Scientist: This site on the Imeberivirus coat protein mixes exposed hydrophobic side chains with charged and polar ones, across strands and loops. How can a helical minibinder cover the greasy parts while satisfying the rest?

The target sequence is: MAAITNVTVKKADGTTDIVYTAIQPASGDGQYAVWRQEDTSVPSAFRPTLKMKTSDNGPKTARKPHLEYSYPYTYTDSTTGLKMQAHVVLASSDFLVPTQVPDAVIAEAVHQFTNLLVNTAVRDSIKAGITPT

The starting binder is: GDDDEDDDEGDEEVRFMRREYMKANPARGRMVRNNYLEAIETVKSNGGSEEDYEEVRDYFKKMWRLLYEAYVAAQQ

In silico complex, binder last:
């Protein structure tokens, strides 16, 4: 069982590190683990956040990891000089991982899916809000 | 009940500033209040501690004070 740790990713520039700090481990099955990008200029509610939980499906034949990600867009209010949240970019992922699938096959499937998500064509389609036709 | 909103709970001066500002600037006042309520709901959704709630309350108390002070200054 792995303890929660900070996660480092790159900004869109591909070079600058951004740390998502481990805020809360999952307290049990079906409970959320939480990571958050820290920014002391705003309340934690205005910071990008990743949440993850895992549970069994109904018949207990598969594990179901679920991830939620939020990226708030903030602007500086000219009257107060304080940041305000205008909009939120949201993403989520749902997995179904059958217990009868060998570990090596699960690993290959997860790696291929995450590699597809970072593929330039797929990522550009998401950013543009347009599915290839 | 709106006088007991969480963003100015226990701070009578800030409550006065919020009420006066919202009376004069109802659309913007509602926008700020809605932003506060969304922030509180986000803390709750993330399983936040009492410190996270206090952080939001303090942030918005500062927001109301600055809005009110700017409004008063503009009346000069």

Colleague: Its second and third helices lie against the site. All structures and binding outcomes here come from computation, not measurement. Each variant is compared with the template, the best design so far.

Scientist: What does M63F do in the binder's third helix?

Colleague: Predicted affinity increases, making this the template. Methionine packs against target T80, L82 and M84; phenylalanine keeps those contacts and reaches D77 too. Its broad, rigid ring probably covers the patch more fully.

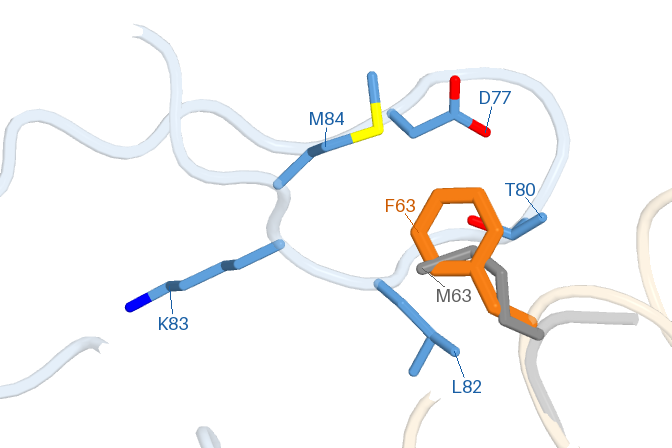
M63F with target D77, T80, L82 and M84; in close-ups, old side chains are gray, new ones orange and target residues blue. Dashes in these pictures mark polar contacts in a single prediction; some don't hold up in repeat predictions, and the text doesn't count them.

Scientist: And E55K with L67S, on the same helix?

Colleague: Predicted affinity decreases sharply. Binder E55 rests against target P43, hydrogen-bonds to the S44 backbone and forms a salt bridge with R47. Lysine holds none of these and may be repelled by the arginine. Serine also gives up most of leucine's packing on target T79 and T80, so either replacement could contribute.

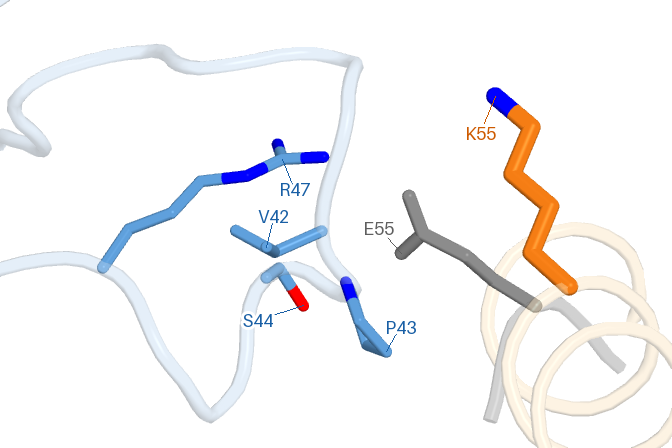
E55K with target P43, S44 and R47.

Scientist: What about E38Y, E55K and F60D?

Colleague: There is a large decrease in predicted affinity. Tyrosine, on the second helix, gains packing against target Q85. But lysine again loses the glutamate's contacts, and aspartate, a poor partner for an aromatic ring, abandons target F46.

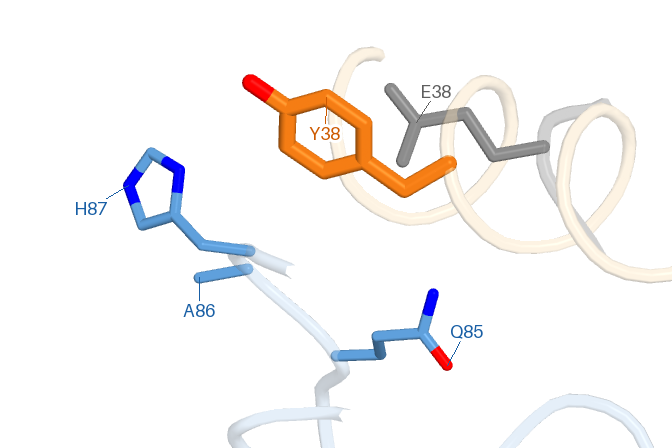
E38Y with target Q85, A86 and H87.

Scientist: How do V43E, E55R and L66A fare?

Colleague: Predicted affinity decreases. The glutamate on the second helix hydrogen-bonds to target S44, but arginine at binder position 55 finds no lasting partner. Alanine keeps leucine's contact with target T80 while falling short of L82.

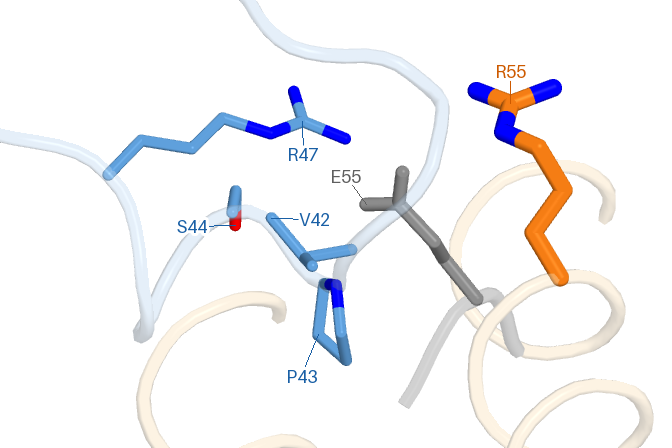
E55R with target P43, S44 and R47.

Scientist: Suppose we combine V43T and D52E?

Colleague: Predicted affinity increases, and both enter the template. Threonine, like valine, only grazes target A45. On the third helix, aspartate merely brushes target S44, whereas glutamate, one methylene longer, forms a salt bridge with R36. That reach is the likelier explanation, though the replacements arrive together.

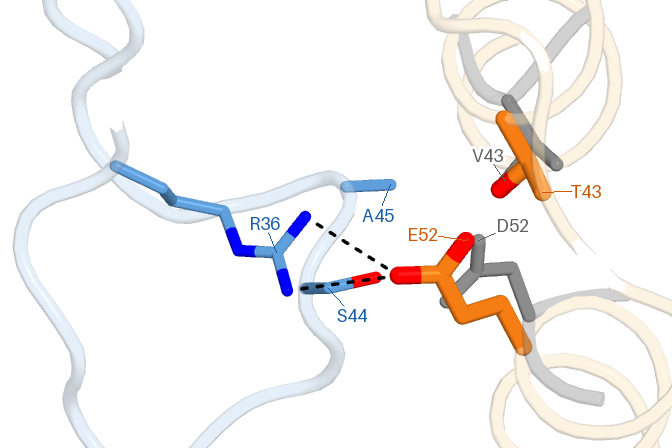
D52E and V43T with target R36, S44 and A45.

Scientist: Then what does E52Q do alone?

Colleague: It decreases predicted affinity. Glutamine has similar length but no charge, and the bridge to target R36 disappears, as does a hydrogen bond from binder S45 to target K51. Position 52 seems to need both reach and negative charge.

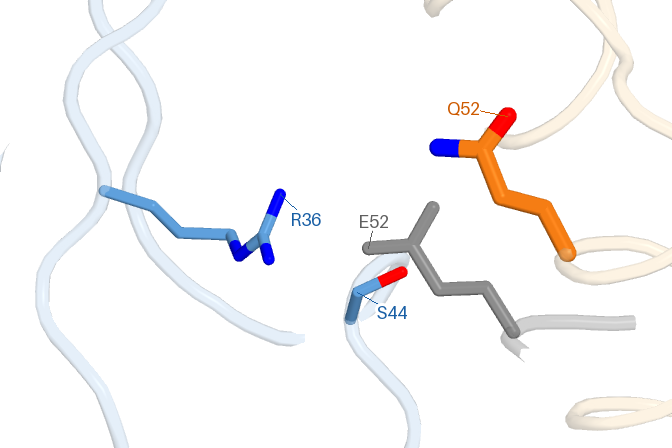
E52Q with target R36 and S44.

Scientist: What happens with E38I and L67V?

Colleague: Predicted affinity is about the same, so the template stays. Isoleucine cannot make the hydrogen bond that binder E38 now forms with target Q85, and the shorter valine hardly reaches target T79 and T80. Neither contact appears essential.

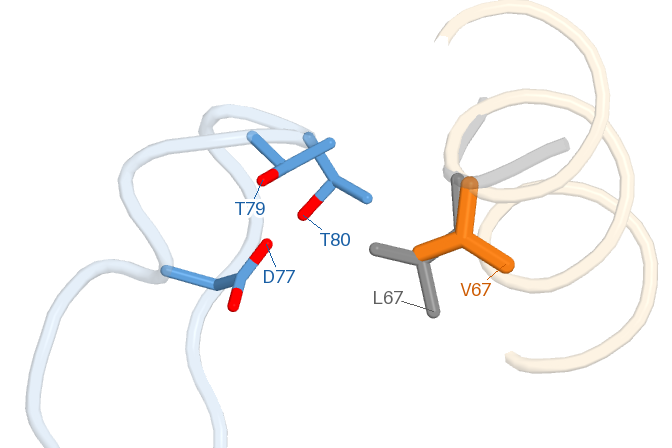
L67V with target D77, T79 and T80.

Scientist: And E38Q, E55Q and L66F?

Colleague: Together they decrease predicted affinity. Binder Q38 loses the hydrogen bond to target Q85, while Q55 loses the R47 bridge and only skims S44. Phenylalanine packs against target T80 and L82 as leucine does, but binder Y59 and K62 both lose contact with L82.

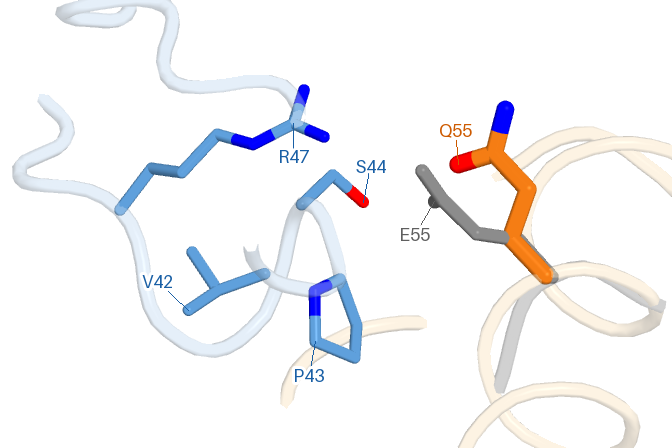
E55Q with target P43, S44 and R47.

Scientist: What comes of S45Q with Y59Q?

Colleague: Predicted affinity decreases greatly, and the binder's placement is too uncertain to describe new contacts. In the template, S45 on the second helix hydrogen-bonds to target K51. Y59 on the third packs against target P43 and L82 and bonds to the K83 backbone. Losing that link between two target segments may matter.

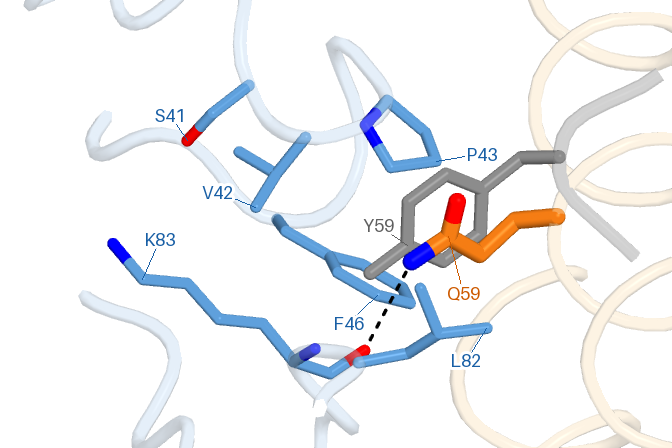
Y59Q with target P43, F46, L82 and K83.

Scientist: How about N35F and L66Y?

Colleague: A decrease in predicted affinity follows. Asparagine on the second helix packs against target M84 and Q85 and hydrogen-bonds to the Q85 backbone; phenylalanine retains only the M84 packing. Tyrosine keeps leucine's partners, but binder M31 and K62 lose their packing. The added bulk may disturb the fit.

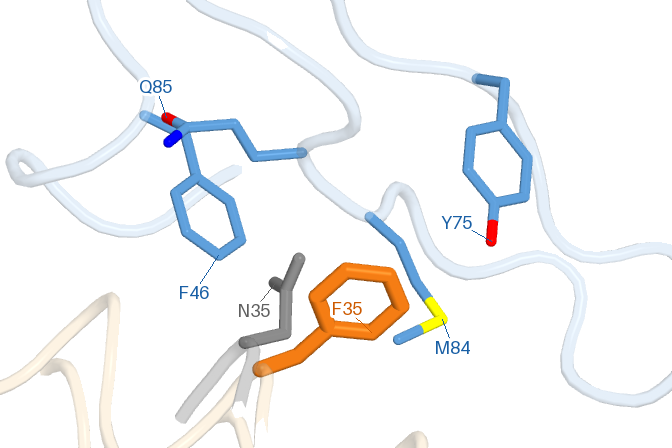
N35F with target F46, M84 and Q85.

Scientist: What about E55V by itself?

Colleague: Predicted affinity decreases. Valine holds none of glutamate's contacts with target P43, S44 and R47. With no positive charge introduced, this suggests that losing the carboxylate's interactions is costly in itself.

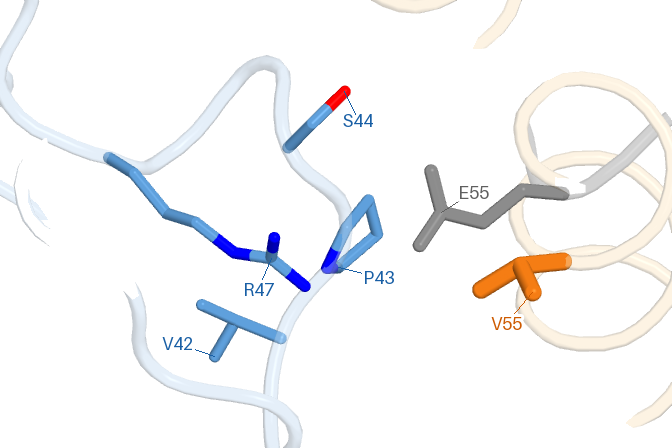
E55V with target P43, S44 and R47.

Scientist: And R28K, E38Q and E51A?

Colleague: This variant increases predicted affinity and becomes the template. On the second helix, lysine preserves arginine's salt bridge to target D77 but drops its hydrogen bond to T79. Glutamine loses the bond to target Q85, and binder position 51 has no stable contact either way. The contacts don't explain the gain.

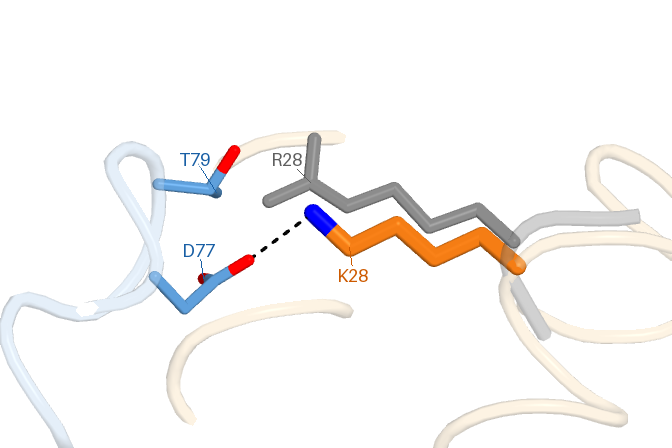
R28K with target D77 and T79.

Scientist: What of D8L in the binder's opening loop, with E12P in its first helix?

Colleague: Predicted affinity is essentially unchanged, and neither is kept. Both positions lack persistent target contacts before and after, which probably explains the indifference.

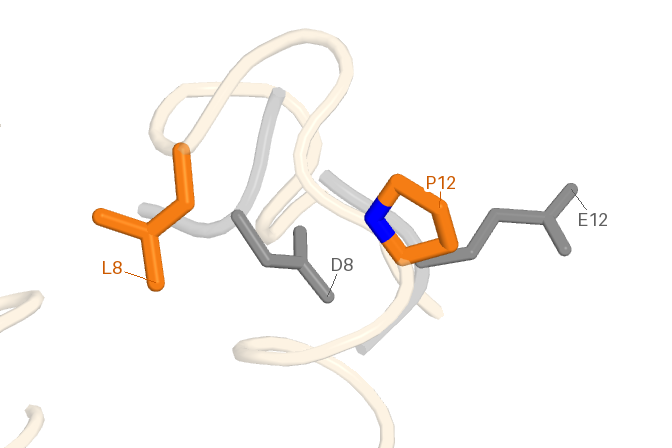
D8L and E12P, with no target residue close enough to draw.

Scientist: How does V32I with Y59R turn out?

Colleague: Predicted affinity decreases. Arginine keeps tyrosine's contacts with target P43 and K83, trading L82 for S41, F46 and M84. However, binder positions 31, 32 and 35 on the second helix all lose target M84, and binder E55 loses its bridge to R47. The new contacts apparently don't repay those losses.

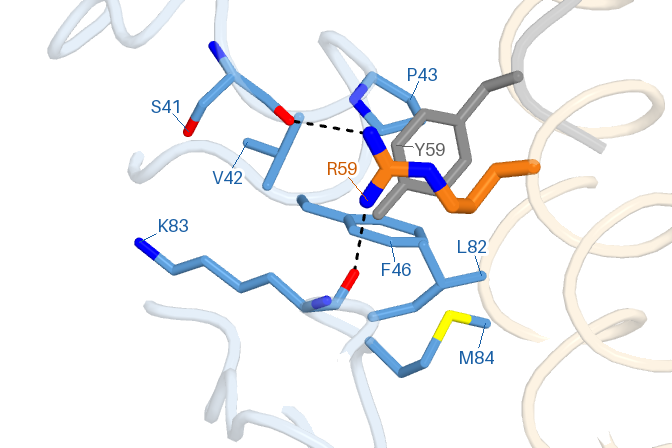
Y59R with target S41, P43, F46, K83 and M84.

Scientist: And N46S, Y59F and L66Q?

Colleague: They bring a steep decrease in predicted affinity. Serine, like asparagine on the second helix, only grazes the target's strands. Phenylalanine keeps the ring packing and adds target F46, but lacks the hydroxyl for bonding to the K83 backbone. Glutamine loses target L82, and binder S45 loses a bond to target K51. No single cause is isolated.

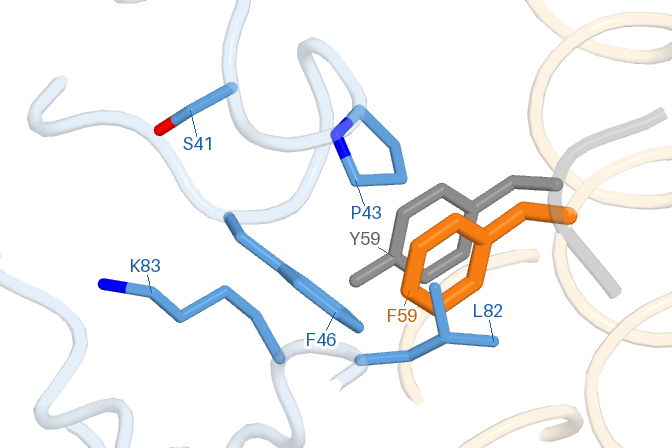
Y59F with target P43, F46, L82 and K83.

Scientist: What do Q38H and F60N do?

Colleague: The pair decreases predicted affinity. Histidine makes a hydrogen bond to target Q85 that glutamine lacks, but asparagine leaves target F46. The lost aromatic packing is the more plausible cause.

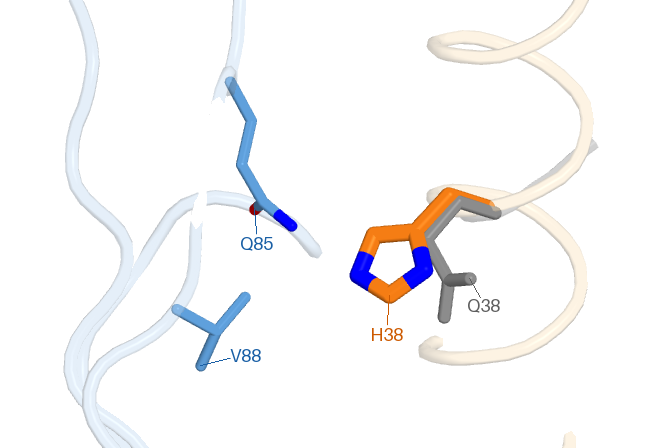
Q38H with target Q85 and V88.

Scientist: What about E52P, F60S and F63M?

Colleague: Predicted affinity decreases by a wide margin. Proline removes the bridge to target R36 and may strain the third helix. Serine loses target F46, and methionine gives back the D77 contact, undoing an earlier gain.

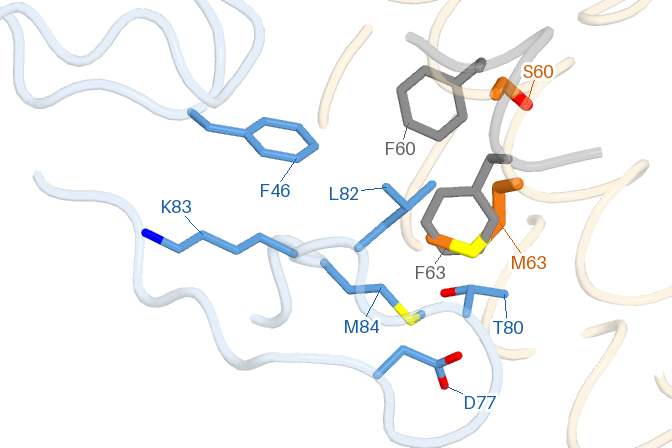
F63M and F60S with target F46, D77, L82 and M84.

Scientist: And S45K with K62Q?

Colleague: Predicted affinity holds roughly level, so the template stands. Position 45 keeps its backbone hydrogen bond to target K51 while losing serine's other bond. Glutamine packs against target L82 as lysine does, suggesting the charge at binder position 62 is dispensable.

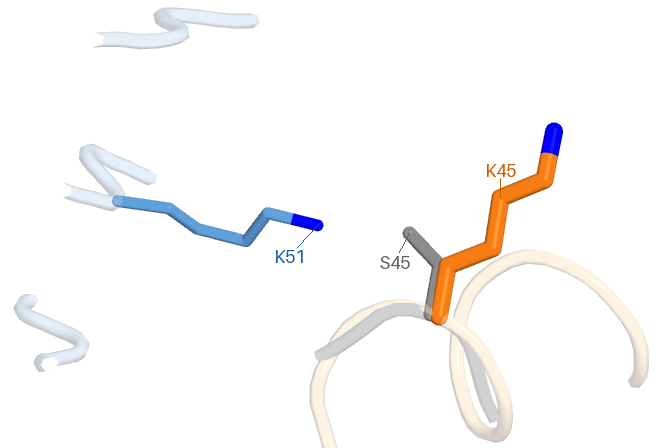
S45K with target K51.

Scientist: Which design is best overall?

Colleague: The one carrying R28K, E38Q, V43T, E51A, D52E and M63F. Its predicted affinity is far above the starting binder's, and its interface is modelled with confidence.

Its sequence is: GDDDEDDDEGDEEVRFMRREYMKANPAKGRMVRNNYLQAIETTKSNGGSEAEYEEVRDYFKKFWRLLYEAYVAAQQ

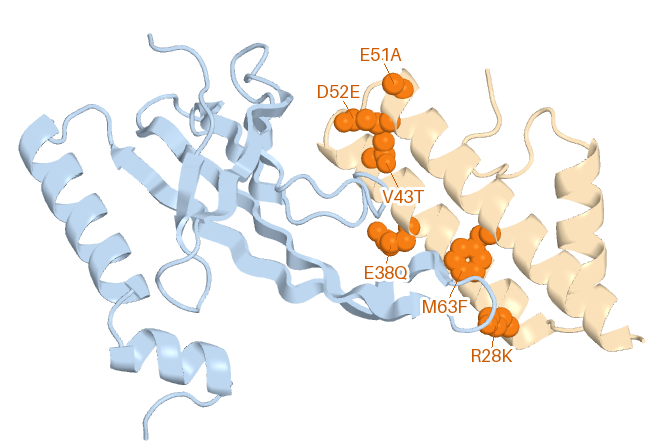
The final complex, with the target pale blue, the binder pale orange and side chains differing from the start as orange spheres.

Scientist: So what does this target want from a binder?

Colleague: The predictions favor glutamates at binder positions 52 and 55, paired with target R36 and R47, and phenylalanine at 63 over the patch around target L82 and M84. Single replacements support those choices.

Combined replacements suggest, less firmly, keeping binder F60 against target F46, L66 against L82, and Y59 and N35 for packing plus hydrogen bonds to the target's backbone. Binder M31 and V32 cover target M84, and a positive side chain at 28 pairs with D77. Binder positions 38, 45, 62 and 67 tolerate some change.

The predictions disfavor removing either glutamate's charge, placing a positive or hydrophobic side chain at 55, or a small polar one at 60. Extra contacts are no guarantee of higher predicted affinity when established salt bridges or packing are lost.